Nanobody substitutions against a Sphingobacterium response regulatory domain

The target is a response regulatory domain-containing protein from Sphingobacterium, possibly just one domain of it.

Target sequence: MHQHTLIVDDNRLNHFILDFLLRNSNSEIQPISYYNGFEVIEKLKQSDGPQEKFLIFLDINMPVINGWQVLEFIEESDLLENIKVIILTSEVTPQIKNRAFSYNSVINFVEKPINKEKIMELIDCE

Starting nanobody, numbered sequentially along the chain: QVQLQESGGGTVQPGGSLKLSCSAAPEIASSLRGMGWFRQAPGQEREFVAGIFWRRGYAYYADSVKGRFTISRDNAMNAVYLQMNSVKAEDTAVYYCAALRRPGDALDEDDYDYWGQGTQVTVSS

Predicted structure:
């Protein structure tokens, strides 16, 4: 099985930072960037294989198609068992955290900004 | 037909412990996202107590019970348990088991699809 690491965030600086941290934590990780919920949903629809696995770093607050809508798509998709989501967000309230964990794909919830130590915990806890 | 069955209610002294159980009928168990407990004291509105999401076991609590109550699940038995420790007089209420089928705001009783009949917990000396 082949694991794909995706970064989904509308802010290009967040992609630069997270991509850098991921590559420095594990050189075999080559993250793919998506800048809105629509792009990542379209990419996931094109996945045919039950052998593809995804680790998705997902921002909640994105315009047009937000992180909640991406999570809803994943929950109803054939890929649910192959997708793990780590929520990265600046908004950390108990209500948002509880809602995130109500999605079967969500394995962690992390407040921005993220650092290397946290990244290593996240990618080792699979 | 009964879809959620509570048990374990009764009378307990302040500072004591009690364990509530709730089992889900097999017909609904495979569709559940999570289960939880609400409570209602006489003359009060029903309030959230604790819940747990099924697949990953993430537990969440009302502030009033944090550190005293623990929710757990048994997937093989389609059941959840509420361990109530260090109980107080204000914990006296009818406790209702409830179950979710969809992601959402798990603190909002309107998001729960199934409800038990309730079990009385009385904290008295």
């Amino acid at each position: 099985m082949h694991q794909h690491t995706l970064i989904v965030d509308d802010n290009r600086l967040n992609h630069f930072i997270l991509d850098f941290l991921l590559r420095n934590s594990n050189s075999e990780i080559q993250p793919i960037s998506y800048y809105n919920g629509f792009e990542v949903i379209e990419k996931l629809k094109q996945s045919d294989g039950p052998q593809e696995k995804f680790l998705i770093f997902l921002d909640i607050n994105m315009p047009v198609i937000n992180g909640w809508q991406v999570l809803e798509f994943i929950e109803e998709s054939d890929l649910l068992e192959n997708i793990k989501v780590i929520i990265l967000t600046s908004e950390v309230t108990p209500q948002i955290k509880n809602r995130a964990f109500s999605y079967n794909s969500v394995i962690n919830f992390v407040e921005k900004p993220i650092n290397k130590e946290k990244i290593m915990e996240l990618i080792d806890c699979e | 037909q009964v879809q959620l069955q509570e048990s374990g209610g009764g009378t307990v002294q302040p500072g004591g412990s009690l364990k509530l159980s709730c089992s889900a009928a097999p017909e609904i168990a495979s569709s559940l996202r999570g289960m939880g407990w609400f409570r209602q004291a006489p003359g009060q509105e029903r309030e959230f107590v604790a819940g747990i999401f099924w697949r990953r076991g993430y537990a969440y609590y009302a502030d009033s019970v944090k550190g005293r109550f623990t929710i757990s699940r048994d997937n093989a038995m389609n059941a959840v348990y509420l361990q109530m420790n260090s109980v107080k007089a204000e914990d006296t209420a009818v406790y209702y088991c409830a179950a979710l089928r969809r992601p959402g705001d798990a603190l909002d009783e309107d998001d729960y699809d199934y409800w038990g009949q309730g079990t009385q917990v009385t904290v008295s000396s």

Every structure here is computed, and each gain, loss or lack of change is an estimate, not a measurement.

Mutant 1. P103R, in the nanobody's CDR3, decreases predicted affinity relative to the starting design, which is the first baseline. The proline rests against target S102 and Y103, where a helix gives way to a loop. With arginine, the complex cannot be modelled reliably, so the new contacts are unknown. A long, charged side chain may be a poor substitute for a compact ring that also restrains the CDR3 backbone.

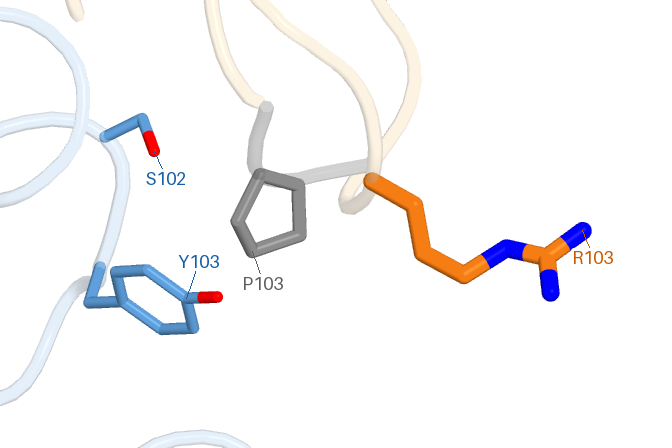
P103R overlaid on the earlier design's pose near target S102 and Y103, with the old side chain gray, the new one orange and target residues blue. The close-ups each come from a single predicted structure, whose polar contacts are dashed; some don't hold up in repeat predictions, and the text doesn't count them.

Mutant 2. With Y58F in CDR2, the mutant is inferior by the score. The nanobody's tyrosine lies against target N98 and F101 and forms a hydrogen bond with N98. Phenylalanine keeps the ring but lacks the hydroxyl, and the mutant has no dependable placement on the target. The polar tip therefore seems useful in this baseline, although the model cannot show what happens without it.

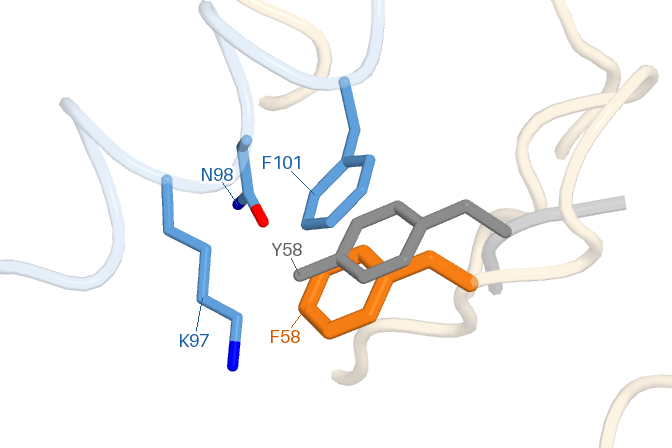
Y58F beside target K97, N98 and F101.

Mutant 3. Y58D also lowers predicted affinity. Aspartate can accept hydrogen bonds, but it is short and charged, and offers no aromatic face to cover target N98 and F101. Its binding geometry is unresolved. Taken with the previous mutant, this suggests that neither a ring nor a polar group alone replaces tyrosine.

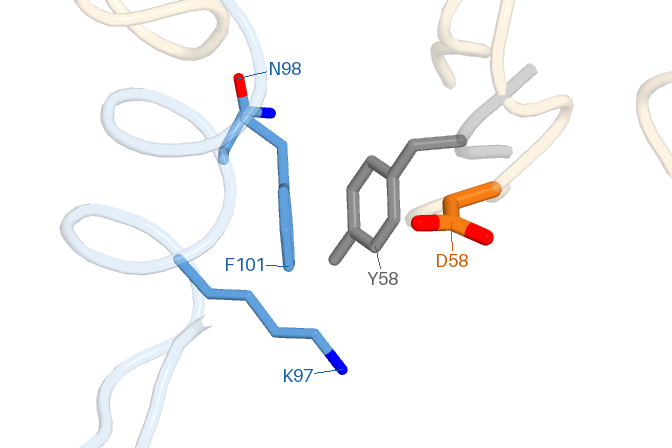
Y58D with target residues K97, N98 and F101.

Mutant 4. Predicted affinity falls with P103T in CDR3. Threonine is much closer to proline in size than arginine is, yet no trustworthy arrangement emerges to replace the proline's contacts with target S102 and Y103. Excess bulk is thus unlikely to be the whole explanation at this position. The ring's shape, or its hold on the backbone, may matter too.

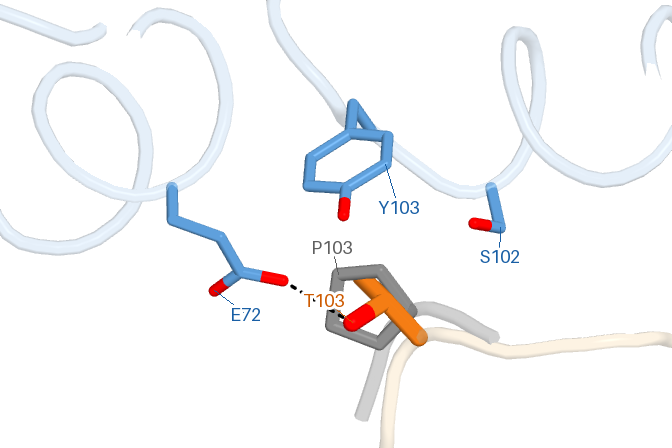
P103T near target E72, S102 and Y103.

Mutant 5. R33Y, in CDR1, increases predicted affinity and becomes the baseline. The arginine forms a salt bridge with target E75 and touches target N104. Tyrosine keeps both partners, now reaching E75 through a hydrogen bond, and nanobody F53 gains a contact with target N98. A salt bridge is not automatically the better interaction, since charged groups are costly to strip of water. The stiffer tyrosine may satisfy the glutamate while seating the neighboring CDR2 more snugly.

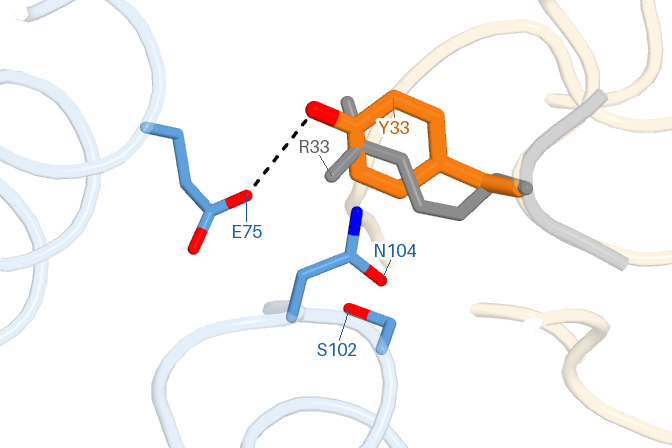
R33Y alongside target E75, S102 and N104.

Mutant 6. R56N, in CDR2, leaves predicted affinity about the same, and the baseline stays. Here the arginine makes hydrogen bonds to the backbone of target N104 and V106 and leans against I107. The shorter asparagine gives up these loop contacts and bonds to the backbone of target F101 instead. One way of engaging the target's backbone appears to compensate for the other.

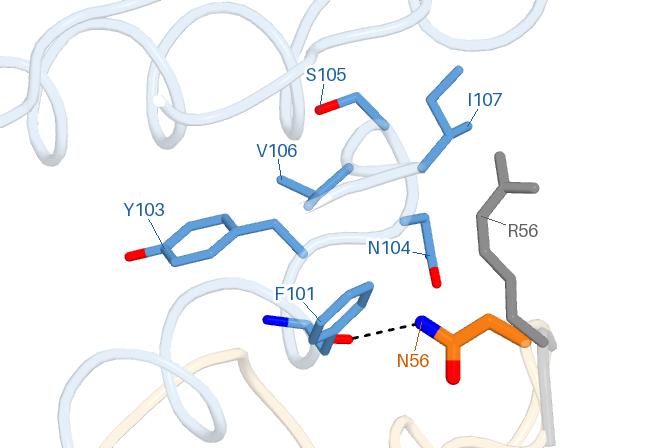
R56N among target F101, Y103, N104, S105, V106 and I107.

Mutant 7. The CDR2 substitution W54L is superior by the score and joins R33Y in the baseline. Neither tryptophan nor leucine makes a lasting contact with the target, so the contacts do not explain the gain. An indirect effect is possible, as the position sits between nanobody F53 and R55, which both touch the target.

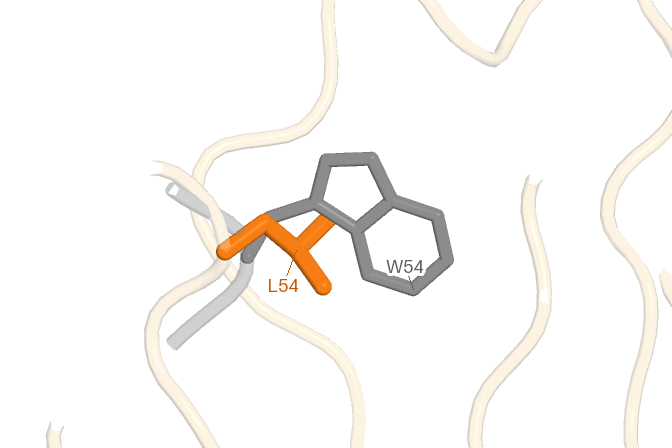
W54L, with no target residue close enough to be drawn.

Mutant 8. G104I, in CDR3, brings a large decrease in predicted affinity. The glycine's backbone forms a hydrogen bond with target S102, holding the nanobody's main chain close to the helix. The isoleucine mutant yields no credible model of the complex. Its bulky, branched side chain may crowd this close approach or disfavor the backbone shape that the bond requires.

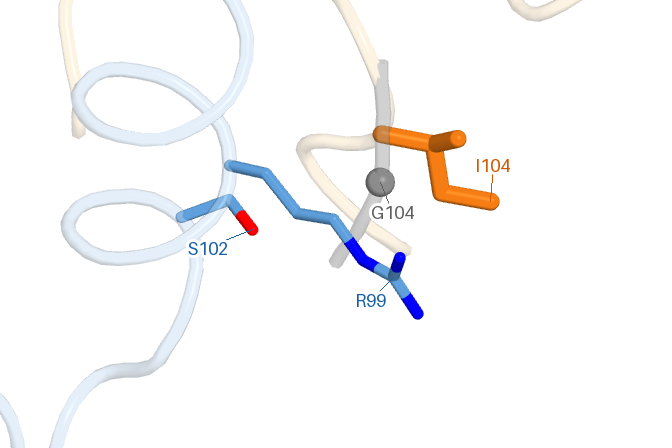
G104I superimposed on the earlier design's pose, near target R99 and S102.

Mutant 9. R56N, now tested in the baseline that includes W54L, is again neutral by the score and is not kept. The arginine bonds to the backbone of target N104 and touches I107, while asparagine once more bonds to the backbone of F101. The repeat suggests that this position needs no positive charge, provided it can still find a backbone partner.

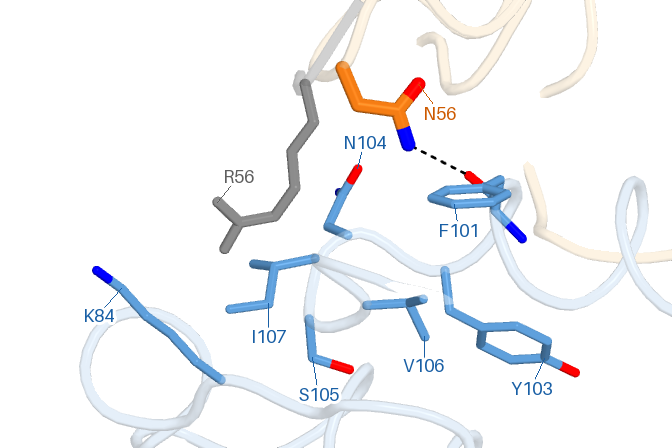
R56N with target K84, F101, Y103, N104, S105, V106 and I107.

Mutant 10. Predicted affinity drops sharply with Y58P in CDR2. In this baseline the tyrosine spreads over target K97, N98 and F101 and retains its hydrogen bond to N98. No reliable binding mode is found with proline. It removes both the aromatic ring and the hydroxyl, and its constrained backbone may also distort CDR2, which could account for the size of the loss.

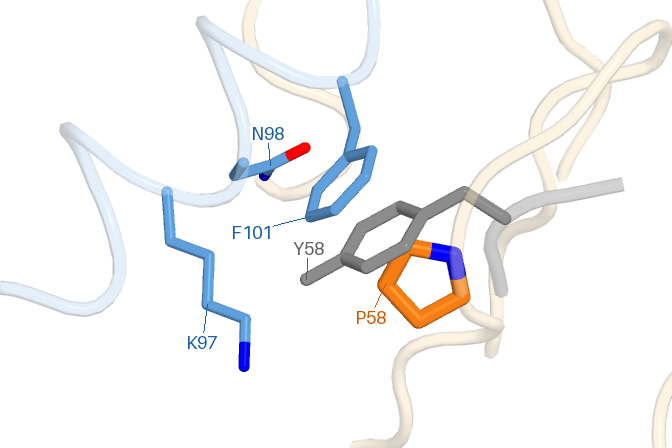
Y58P next to target K97, N98 and F101.

Mutant 11. Y33F, in CDR1, is far inferior by the score. The tyrosine touches target N104 and forms a hydrogen bond with target E75, and phenylalanine differs only in lacking the hydroxyl. The mutant's position on the target is uncertain, but the comparison implies that the ring alone is insufficient. Arginine and tyrosine can both donate a hydrogen bond to the glutamate, whereas phenylalanine would leave it facing a nonpolar surface.

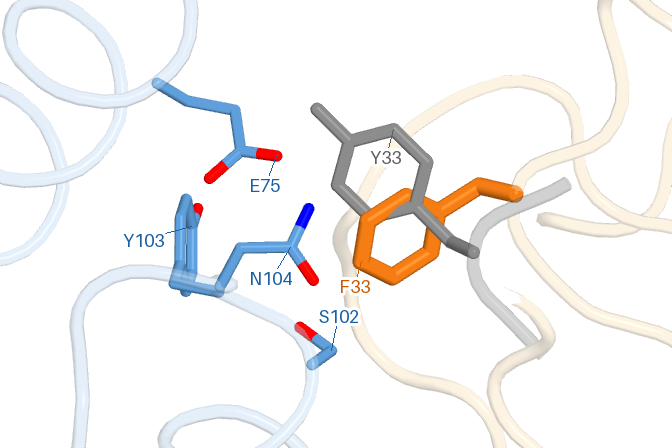
Y33F near target E75, S102, Y103 and N104.

Mutant 12. G104S, in CDR3, greatly increases predicted affinity and is carried forward with R33Y and W54L. Serine preserves the glycine's backbone hydrogen bond to target S102. The changes appear elsewhere: nanobody D105 gains a backbone hydrogen bond to target N98, while nanobody Y58 loses its bond to that residue. Serine may be small enough to fit where isoleucine seemingly does not, while steering CDR3 toward a more favorable shape. The Y58 hydrogen bond is evidently dispensable in this setting.

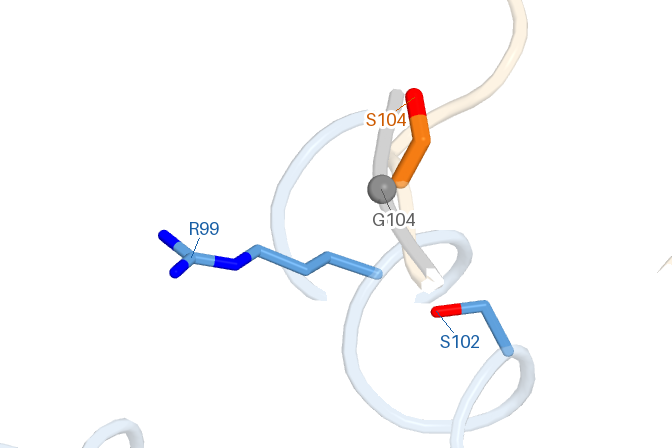
G104S beside target R99 and S102.

Mutant 13. With Y33D in CDR1, predicted affinity decreases. The tyrosine's hydrogen bond to target E75 and its contact with target N104 give way to a negative charge close to the glutamate. Nanobody P103 picks up a contact with E75, but this does not recover the loss. Repulsion between the carboxylates is a likely contributor, consistent with a site that prefers a hydrogen bond donor.

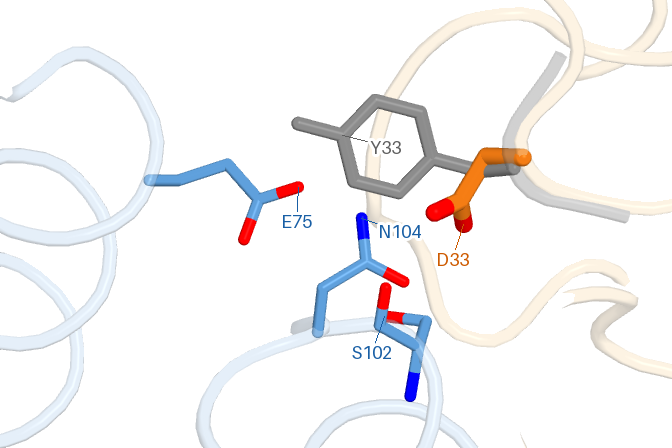
Y33D with target E75, S102 and N104.

Mutant 14. P103L, in CDR3, causes a steep decline in predicted affinity. Leucine is nonpolar like proline, yet the modelling cannot settle how this mutant meets the target. Hydrophobicity alone apparently does not reproduce the proline's fit against target S102 and Y103.

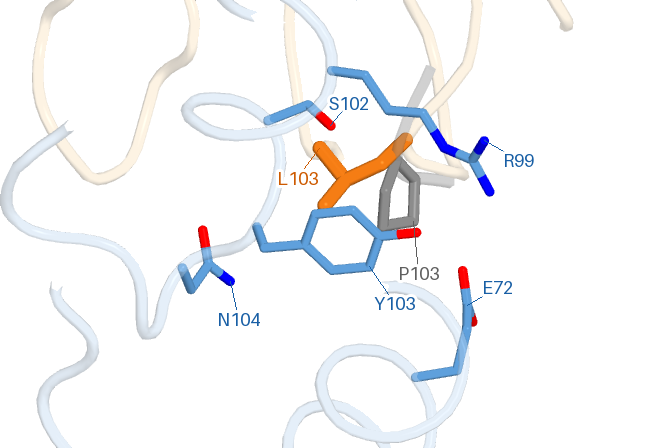
P103L laid onto the earlier design's pose, among target E72, R99, S102, Y103 and N104.

Mutant 15. By the score, P103Y in CDR3 is far inferior to the baseline. The new tyrosine keeps the proline's contacts with target S102 and Y103 and also reaches target E72 and E75. A wider footprint is therefore no guarantee of improvement, and these contacts do not explain the loss. Since arginine, threonine, leucine and tyrosine all fare worse here, their shared shortcoming may be the absence of proline's backbone constraint.

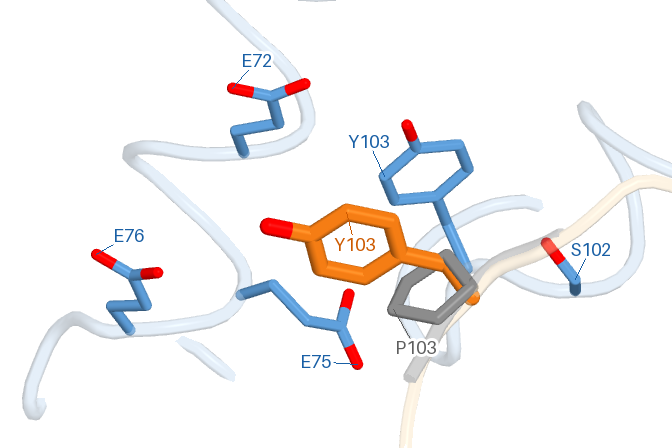
P103Y near target E72, E75, E76, S102 and Y103.

The best design overall is mutant 12, which combines R33Y, W54L and G104S. It is far superior to the starting nanobody by the score, and its interface is predicted with moderate confidence.

Final sequence: QVQLQESGGGTVQPGGSLKLSCSAAPEIASSLYGMGWFRQAPGQEREFVAGIFLRRGYAYYADSVKGRFTISRDNAMNAVYLQMNSVKAEDTAVYYCAALRRPSDALDEDDYDYWGQGTQVTVSS

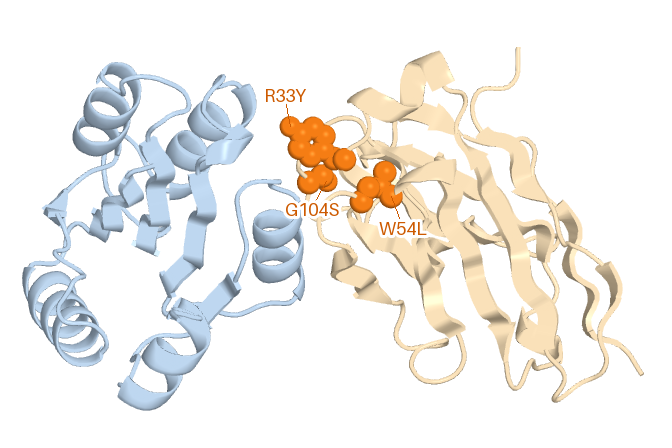
The whole final complex, with the target pale blue, the nanobody pale orange and side chains that differ from the start shown as orange spheres.

The predictions favor a binder that covers the target's helical surface from Q95 to S102, follows the adjoining loop to I107, and supplies partners for E75 and E81. Nanobody position 33 does best with tyrosine, which offers E75 a hydrogen bond donor and target N104 a ring to rest against. Position 58 also favors tyrosine, lying across target K97, N98 and F101. In CDR3, the preferred pair is a rigid proline at 103 and a small serine at 104, with the backbones of nanobody S104 and D105 bonding to target S102 and N98.

Nanobody position 56 accepts either arginine or asparagine as a partner for the target's backbone, and leucine is preferred to tryptophan at 54 without steady contact. Other modelled contacts are untested by substitution: nanobody R55 forms a salt bridge with target E81, F53 covers N98, F101 and S102, Y60 meets N98, and the nanobody's D105 and L107 touch Q95. In the nanobody, the predictions argue against an acidic or purely nonpolar residue at 33, a bulky branched one at 104, and replacing either Y58 or P103.